Client: The target is the ribonuclease VapC from Actinomycetota, or possibly one domain of it: MAVTNWLIDKSAYTRLVASPDAQAWVERIERGLVRMSTVTRLQIGYSFRNGPQARSESGAPPLALMPLEYLTPAAEDRAVDVQLQLADRGLHRAPAIPDLLVAAVAEMAGLTVLALDTDFDLIAQVTGQAVERLRR

My starting design is a 78-residue minibinder: SIEEEVKEILKSSSGPVSIVLEYFFYKDYNPEDKSKEEVKEKIEDMKFFLKNWKGLSPPEIKAVNLLIDEHEKYLKEQ

The predicted pose of the binder on its target:
């Protein structure tokens, strides 16, 4: 198996418990096999209602059990290059900007993107990277 | 309170189930912070969890049902 760890997208994070596979994913989170980009972490943080909640949730499962993958210059350059390759097809506006960055972080780190929806399929057509859909 | 009751139950829960329950508790337990559509979706998610999660203890089932009941009560009162 070439890939053993995942990078979770916000879409899968928010609906994880609604999956028939939720128990398996929670067990993988406990083992540290599911990572999160700082892009996704900031998206989650955007929804906190106040500082006390934010600090409490940041120090608790599941967030405390998901190692961060940082945005690097290489990942940023790759995201721009993927956007240019999509532009060659007239498709550069289709992916959301956070998706381009998350996909690049996952590609550079050799992680499988875990997502709920199809947002990463177009990117993966360009990059060939592994994407796993959270089952509903 | 419902919040205190669920939190106390969560202290006695461990392993993968406790992570799921803490996720529900810490992130999205209060129906007053949600739109009506979000409340309906949360109820459906919690019911799905109860139907499909294996090995839940009676206290864990009680905690999830308390959250469902709180969300349903809020929805009816709106």
């Amino acid at each position: 198996m070439a890939v053993t760890n995942w990078l979770i997208d916000k879409s899968a994070y928010t609906r994880l418990v609604a999956s028939p596979d939720a128990q398996a994913w929670v067990e993988r989170i406990e083992r540290g096999l599911v990572r999160m980009s700082t892009v996704t972490r900031l998206q989650i943080g955007y929804s906190f209602r106040n500082g006390p909640q934010a600090r409490s949730e940041s120090g608790a499962p599941p967030l405390a059990l998901m190692p961060l993958e940082y945005l690097t210059p290489a990942a940023e350059d790759r995201a721009v290059d993927v956007q240019l390759q999509l532009a060659d097809r007239g498709l550069h506006r289709a992916p959301a900007i956070p998706d381009l960055l998350v996909a690049a972080v996952a590609e550079m780190a050799g992680l499988t993107v875990l997502a709920l929806d199809t947002d990463f399929d177009l990117i993966a057509q360009v990059t060939g990277q592994a994407v796993e859909r959270l089952r509903r | 309170s419902i919040e205190e009751e669920v939190k106390e139950i969560l202290k006695s829960s461990s392993g993968p189930v406790s992570i799921v329950l803490e996720y529900f508790f810490y992130k999205d337990y209060n129906p007053e912070d949600k739109s009506k559509e979000e409340v309906k979706e949360k109820i459906e998610d919690m019911k799905f969890f109860l139907k499909n999660w294996k090995g839940l203890s009676p206290p864990e089932i009680k905690a999830v049902n308390l959250l469902i009941d709180e969300h349903e009560k809020y929805l009816k009162e709106q």

What is the site like?

Consultant: It is mostly helical. The target's Y13, V17, V26, P61, P62 and L65 offer nonpolar surface, bordered by its charged R15, E30, R49 and E57. Every structure and binding effect here is computed, not measured in a laboratory.

Client: Do the binder swaps D45R, F49D and K54F together hurt or help binding?

Consultant: They hurt, by prediction, and the mutant cannot be placed reliably. In the starting design, D45 on helix 3 forms a salt bridge with the target's R15, while F49 and K54 only graze the target's V17 and Q23. An arginine facing R15 could turn attraction into repulsion, though any of the swaps may contribute. The start remains the reference, our best design so far.

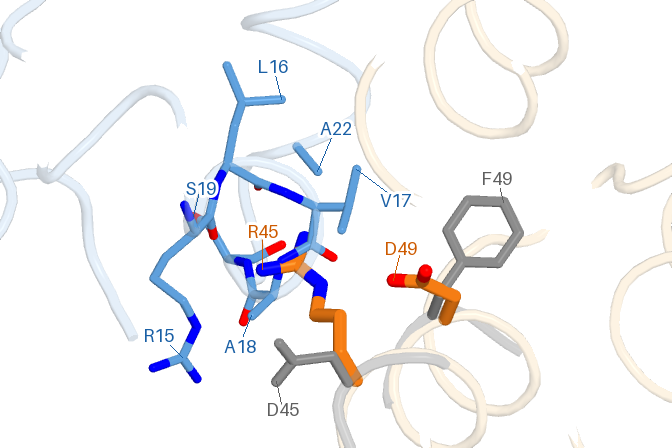
D45R and F49D, laid onto the earlier pose near the target's R15, V17 and A18, with old side chains gray, new ones orange and target residues blue. Each close-up shows one of several predicted models, with close polar atoms joined by dashes; the text follows the consensus of the predictions, so the two can differ.

Client: Does E22Q strengthen the binder's hold?

Consultant: No, predicted binding stays roughly where it is. On helix 2, E22 just brushes the target's P61, and the neutral glutamine settles against it. That closer contact apparently adds little, and the reference stands.

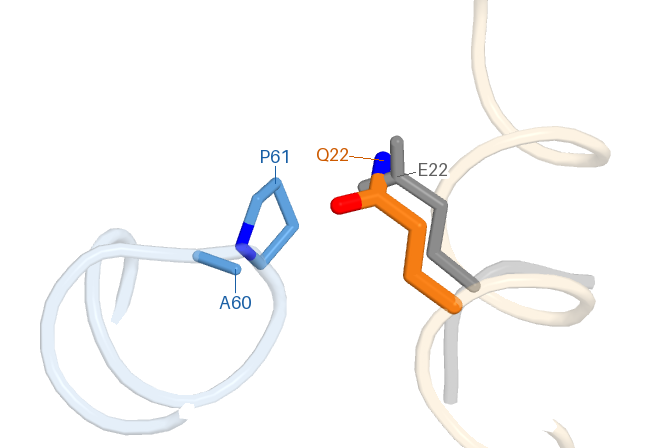
E22Q beside the target's A60 and P61.

Client: Does F48W raise binding?

Consultant: It doesn't; it lowers predicted binding and leaves no trustworthy pose. F48 on helix 3 lies against the target's A18, S19 and P20. Tryptophan's larger ring is probably too bulky there, so the swap is dropped.

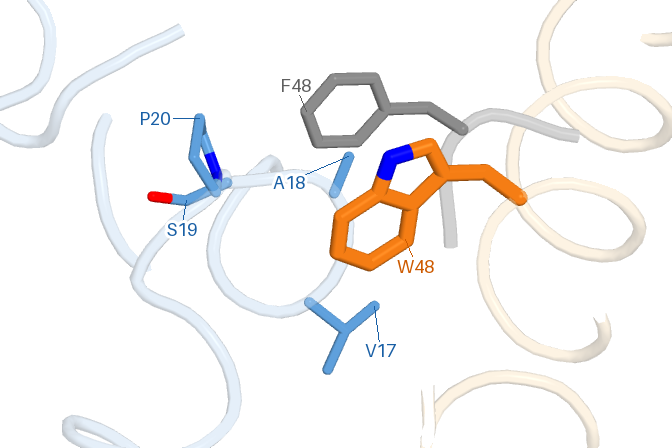
F48W with the target's V17, A18, S19 and P20.

Client: Does the binder bind better with L10I and S14K?

Consultant: Yes, better in the model, and this becomes the reference. Neither position, in helix 1 and the following loop, keeps contact with the target before or after. Yet the pose shifts: the binder's Y23 gains the target's A60 and P61, and its F24 gains P62. Meanwhile its I19 leaves P62 and L65, and its Y23 loses a hydrogen bond to the target's Y13 backbone. The benefit looks indirect.

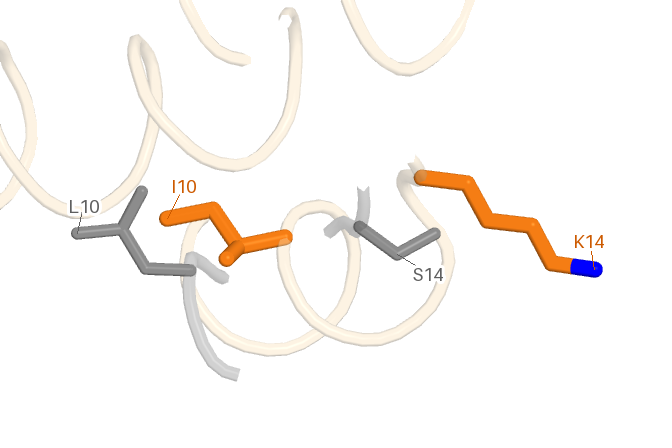
L10I and S14K, with no target residue near enough to draw.

Client: Might a mutant with S13A, P16E and I19L be expected to bind more poorly?

Consultant: Yes, much poorer binding is expected, with no dependable pose, so the reference stays. The binder's S13 is in a loop, off the interface. On helix 2, P16 rests against the target's V26, E27 and E30, and I19 against V26 and E30. Glutamate at 16 would bring negative charge to an acidic patch, and leucine changes the shape at 19. Either could be responsible.

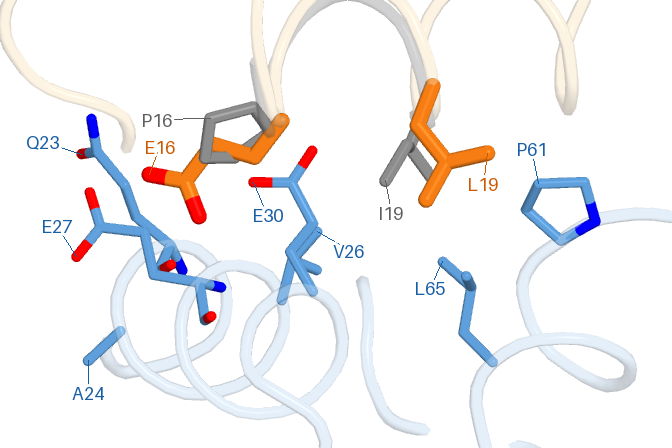
P16E and I19L, laid onto the earlier pose near the target's V26, E27 and E30.

Client: How would binding shift with I19E and E41L?

Consultant: It would likely weaken sharply, and no convincing complex emerges. I19E puts an acid where isoleucine meets the target's V26 and E30. E41L, on helix 3, removes the charge that pairs with the target's R15. Both look unfavorable, but their effects cannot be separated. Neither is kept.

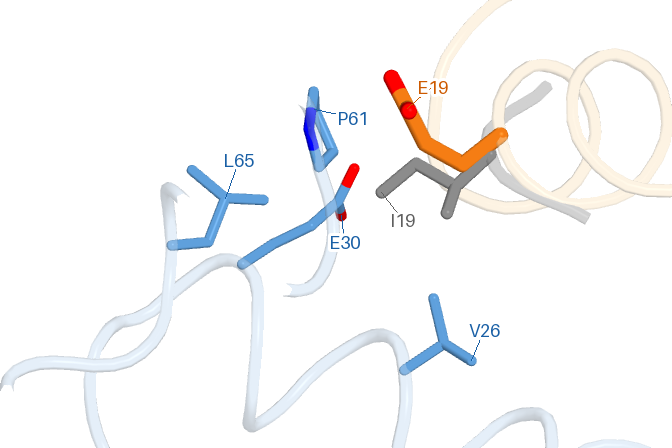
I19E, laid onto the earlier pose among the target's V26, E30, P61 and L65.

Client: Does E22Q combined with D33F hurt or help?

Consultant: The pair is predicted to help and joins the reference. Neither old side chain holds a lasting contact in the previous reference. Now Q22 meets the target's P61, and the loop residue F33 lies against the target's R49, whose flat charged group can suit an aromatic ring. The binder's I19 also regains P62 and L65, though its Y23 leaves A60 and P61. E22Q alone is neutral on the starting design, which points toward D33F without proving it.

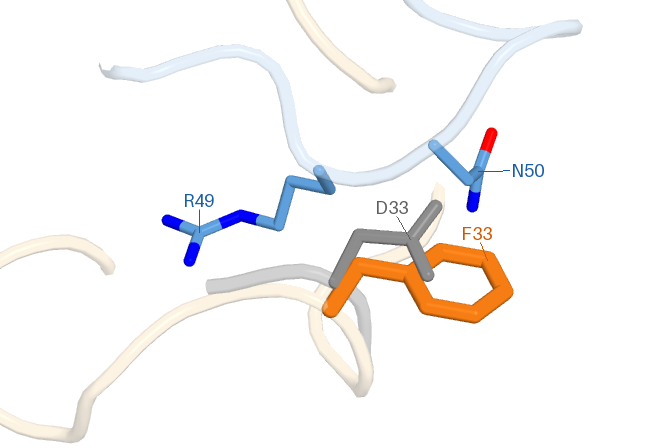
D33F by the target's R49 and N50, with the old binder laid onto the new pose.

Client: Do P16N, S35Q and E38D strengthen the hold?

Consultant: No, predicted binding gets far weaker and the pose becomes uncertain, so all are discarded. The binder's S35 and E38 have no regular partner on the target, whereas its P16 touches V26 and E27. Proline suits the start of a helix and offers a compact nonpolar ring. Losing it is a plausible cause, shared with the P16E mutant.

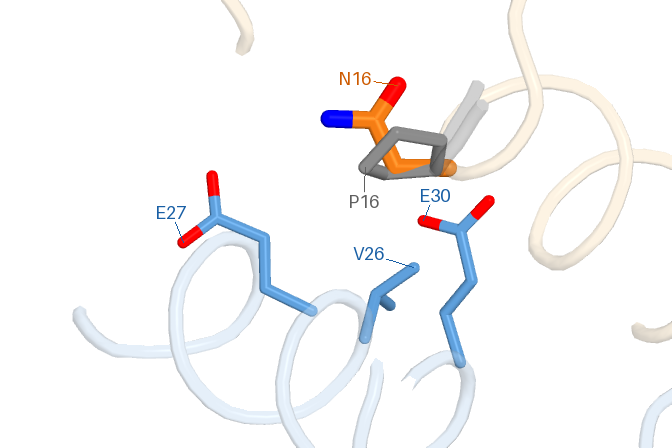
P16N near the target's V26, E27 and E30.

Client: Do I19V and V20L raise binding?

Consultant: They don't; they lower it greatly in the prediction, and the reference holds. The shorter V19 still touches the target's V26, E30, P61 and P62 but no longer reaches L65. L20 meets the target's V17 and V26, just as valine does. Both swaps stay hydrophobic, so fit is the likely issue: too little side chain at 19, too much at 20, or both.

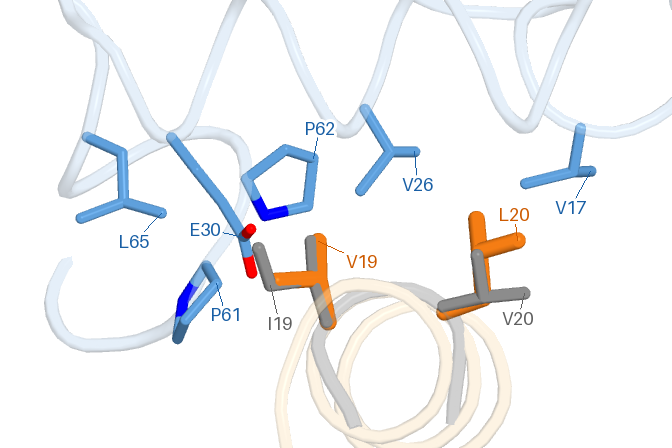
I19V and V20L among the target's V17, V26, P62 and L65.

Client: Does the binder bind better with I2V?

Consultant: Yes, the computed binding is better, and V2 is carried forward. This helix 1 position stays clear of the target with either side chain, so the contacts don't explain the gain.

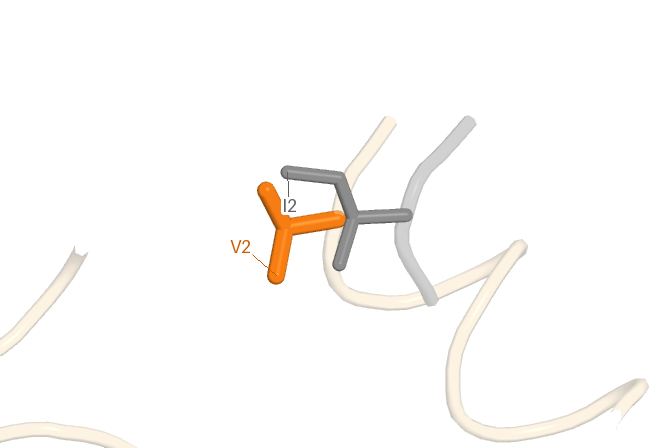
I2V, with no target residue within drawing range.

Client: Might S12T, V20A and H71Q be expected to make binding poorer?

Consultant: Yes, far poorer binding is expected, and none is kept. Binder positions 12 and 71, in a loop and helix 4, lie off the interface. Alanine at 20 only skims the target's V17, where valine sits against both V17 and V26. Some contacts form elsewhere, but the binder's Y23 and Y26 lose hydrogen bonds to the target's T14 and Q53. The loss cannot be pinned on one swap.

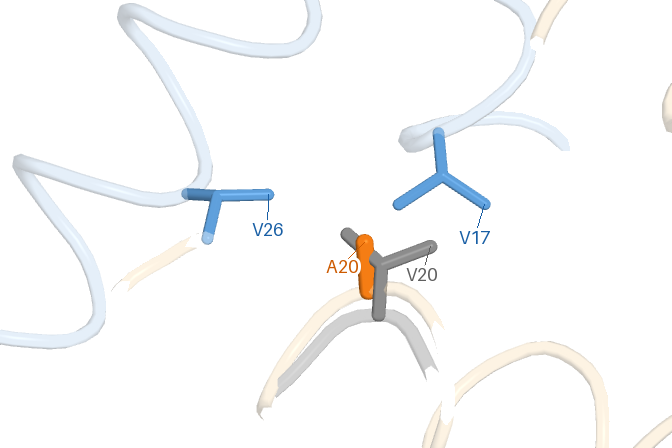
V20A facing the target's V17 and V26.

Client: How would binding shift with F24I and K27T?

Consultant: It would likely weaken, leaving the reference unchanged. Both sit on helix 2. I24 keeps phenylalanine's contact with the target's V17. K27 touches the target's E57 and hydrogen bonds through its backbone to R49, while T27 meets the target's Y13 instead. The binder's hydrogen bonds to T14 and Q53 also go, and a new salt bridge from its E3 to R49 apparently fails to compensate.

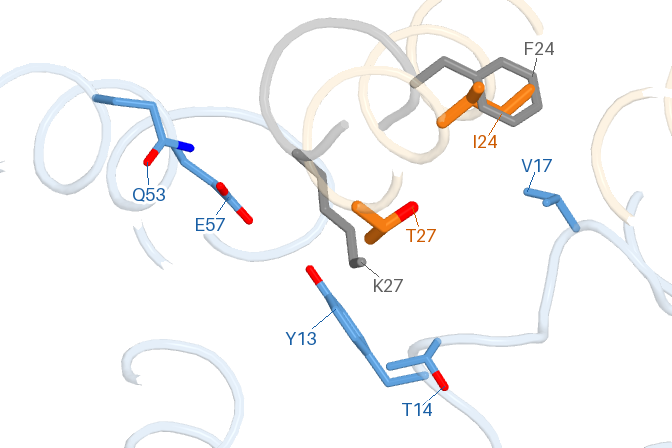
F24I and K27T near the target's Y13, V17 and E57.

Client: Do S12T, K27T and Y29P hurt or help?

Consultant: They help in the prediction, giving a new reference. T27 keeps lysine's contact with the target's E57 but loses the backbone bond to R49. The binder's loop positions 12 and 29 stay off the target. Its D45 gains V17, while its Y23 loses hydrogen bonds to the target's Y13 and T14. These contacts hardly explain a gain, though proline might stiffen the loop. S12T and K27T also appear in weaker mutants, so context seems to matter.

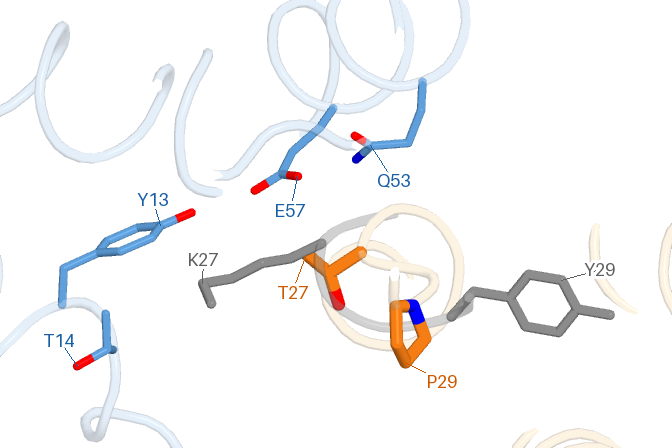
K27T and Y29P with the target's Y13, T14, Q53 and E57.

Client: Do V20A, F24I and F48A strengthen the hold?

Consultant: Yes, they strengthen modelled binding and enter the reference. Each side chain shrinks. A20 only lightly meets the target's V17 and V26, I24 retains V17, and A48 keeps A18 but gives up S19. The binder's Y23 regains its hydrogen bond to the target's Y13 backbone and adds L16 and I29, although its I19 leaves P61 and P62. Less bulk may let the tyrosine seat more closely. That would be a joint effect, since V20A and F24I each occur in a weaker mutant too.

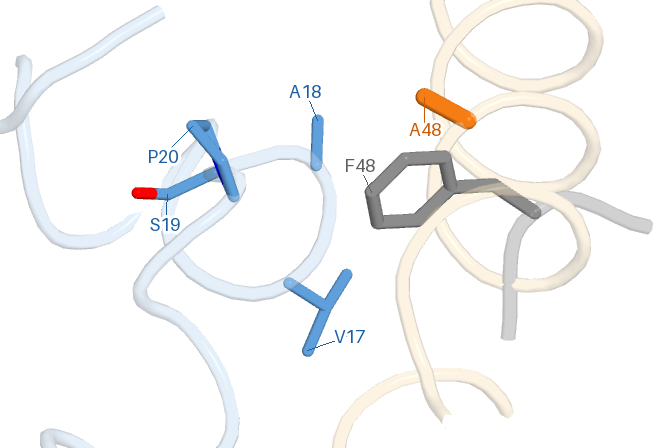
F48A next to the target's V17, A18, S19 and P20.

Client: Do K34W and E41T raise binding?

Consultant: They don't; predicted binding is flat, and the reference stays. The binder's loop residue K34 scarcely reaches the target's R49, and tryptophan finds no regular partner. T41 still touches the target's R15 but cannot form a salt bridge. That bridge may be dispensable here, or offset as the binder's Y23 and Y26 pick up Y13 and E57.

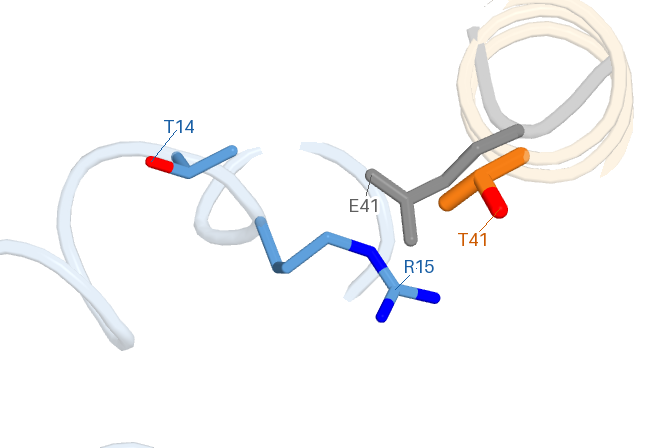
E41T alongside the target's T14 and R15.

Client: Does the binder bind better with I19Q, T27F and F33D?

Consultant: No, far worse by prediction, so they are set aside. Q19 hydrogen bonds to the target's E30 and V26 backbone but loses isoleucine's contact with L65. F27 keeps the target's Y13 and trades P62 for T14. D33 forms a salt bridge with the target's R49, replacing a backbone hydrogen bond. Burying a polar amide at 19 may cost more than the new bonds repay, though the other swaps could share the blame.

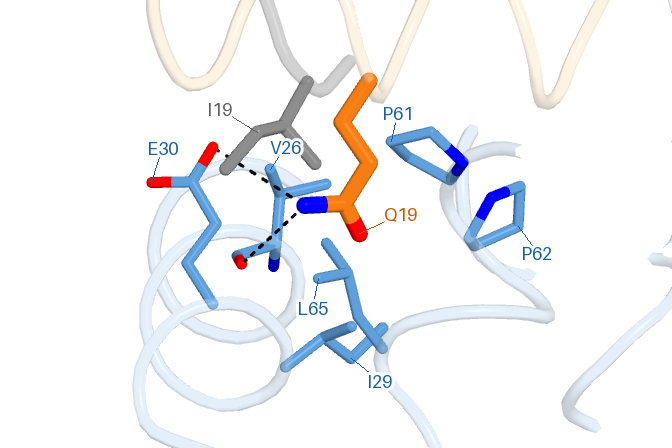
I19Q amid the target's V26, I29, E30, P61, P62 and L65.

Client: Which design comes out best overall?

Consultant: The reference that adds V20A, F24I and F48A. It also carries I2V, L10I, S12T, S14K, E22Q, K27T, Y29P and D33F. It has a confidently modelled interface and far better predicted binding than the start: SVEEEVKEIIKTSKGPVSIALQYIFYTDPNPEFKSKEEVKEKIEDMKAFLKNWKGLSPPEIKAVNLLIDEHEKYLKEQ

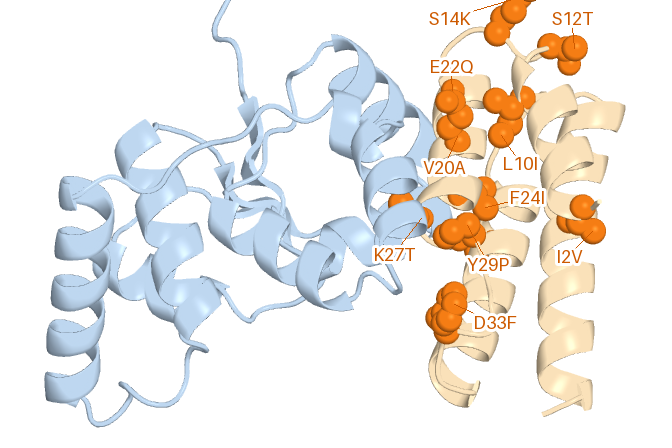
The final complex, with the target pale blue, the binder pale orange and side chains that differ from the start as orange spheres.

Client: What does this target want from a binder?

Consultant: The predictions favor a largely nonpolar helix 2. Keep P16 by the target's E27, and I19 against its V26, E30 and L65. Every mutant that alters either does far worse, though always with other swaps present. The binder's Y23, never varied, lays its ring among the target's L16, V17, I29 and P62 and hydrogen bonds to the Y13 backbone. Around it, the smaller A20, I24 and T27 work in combination.

Toward the edges, the models favor Q22 by the target's P61, aromatic F33 on its R49, and acidic D45 at its R15, where the binder's E41 seems more negotiable. The binder's W53, also unvaried, covers the target's A22, Q23 and V26, and alanine suffices at binder position 48.

The predictions argue against tryptophan at 48 and, less directly, against acids at 16 or 19 and positive charge facing the target's R15. Extra hydrogen bonds or salt bridges do not guarantee better predicted binding, and swaps away from the interface can still improve it.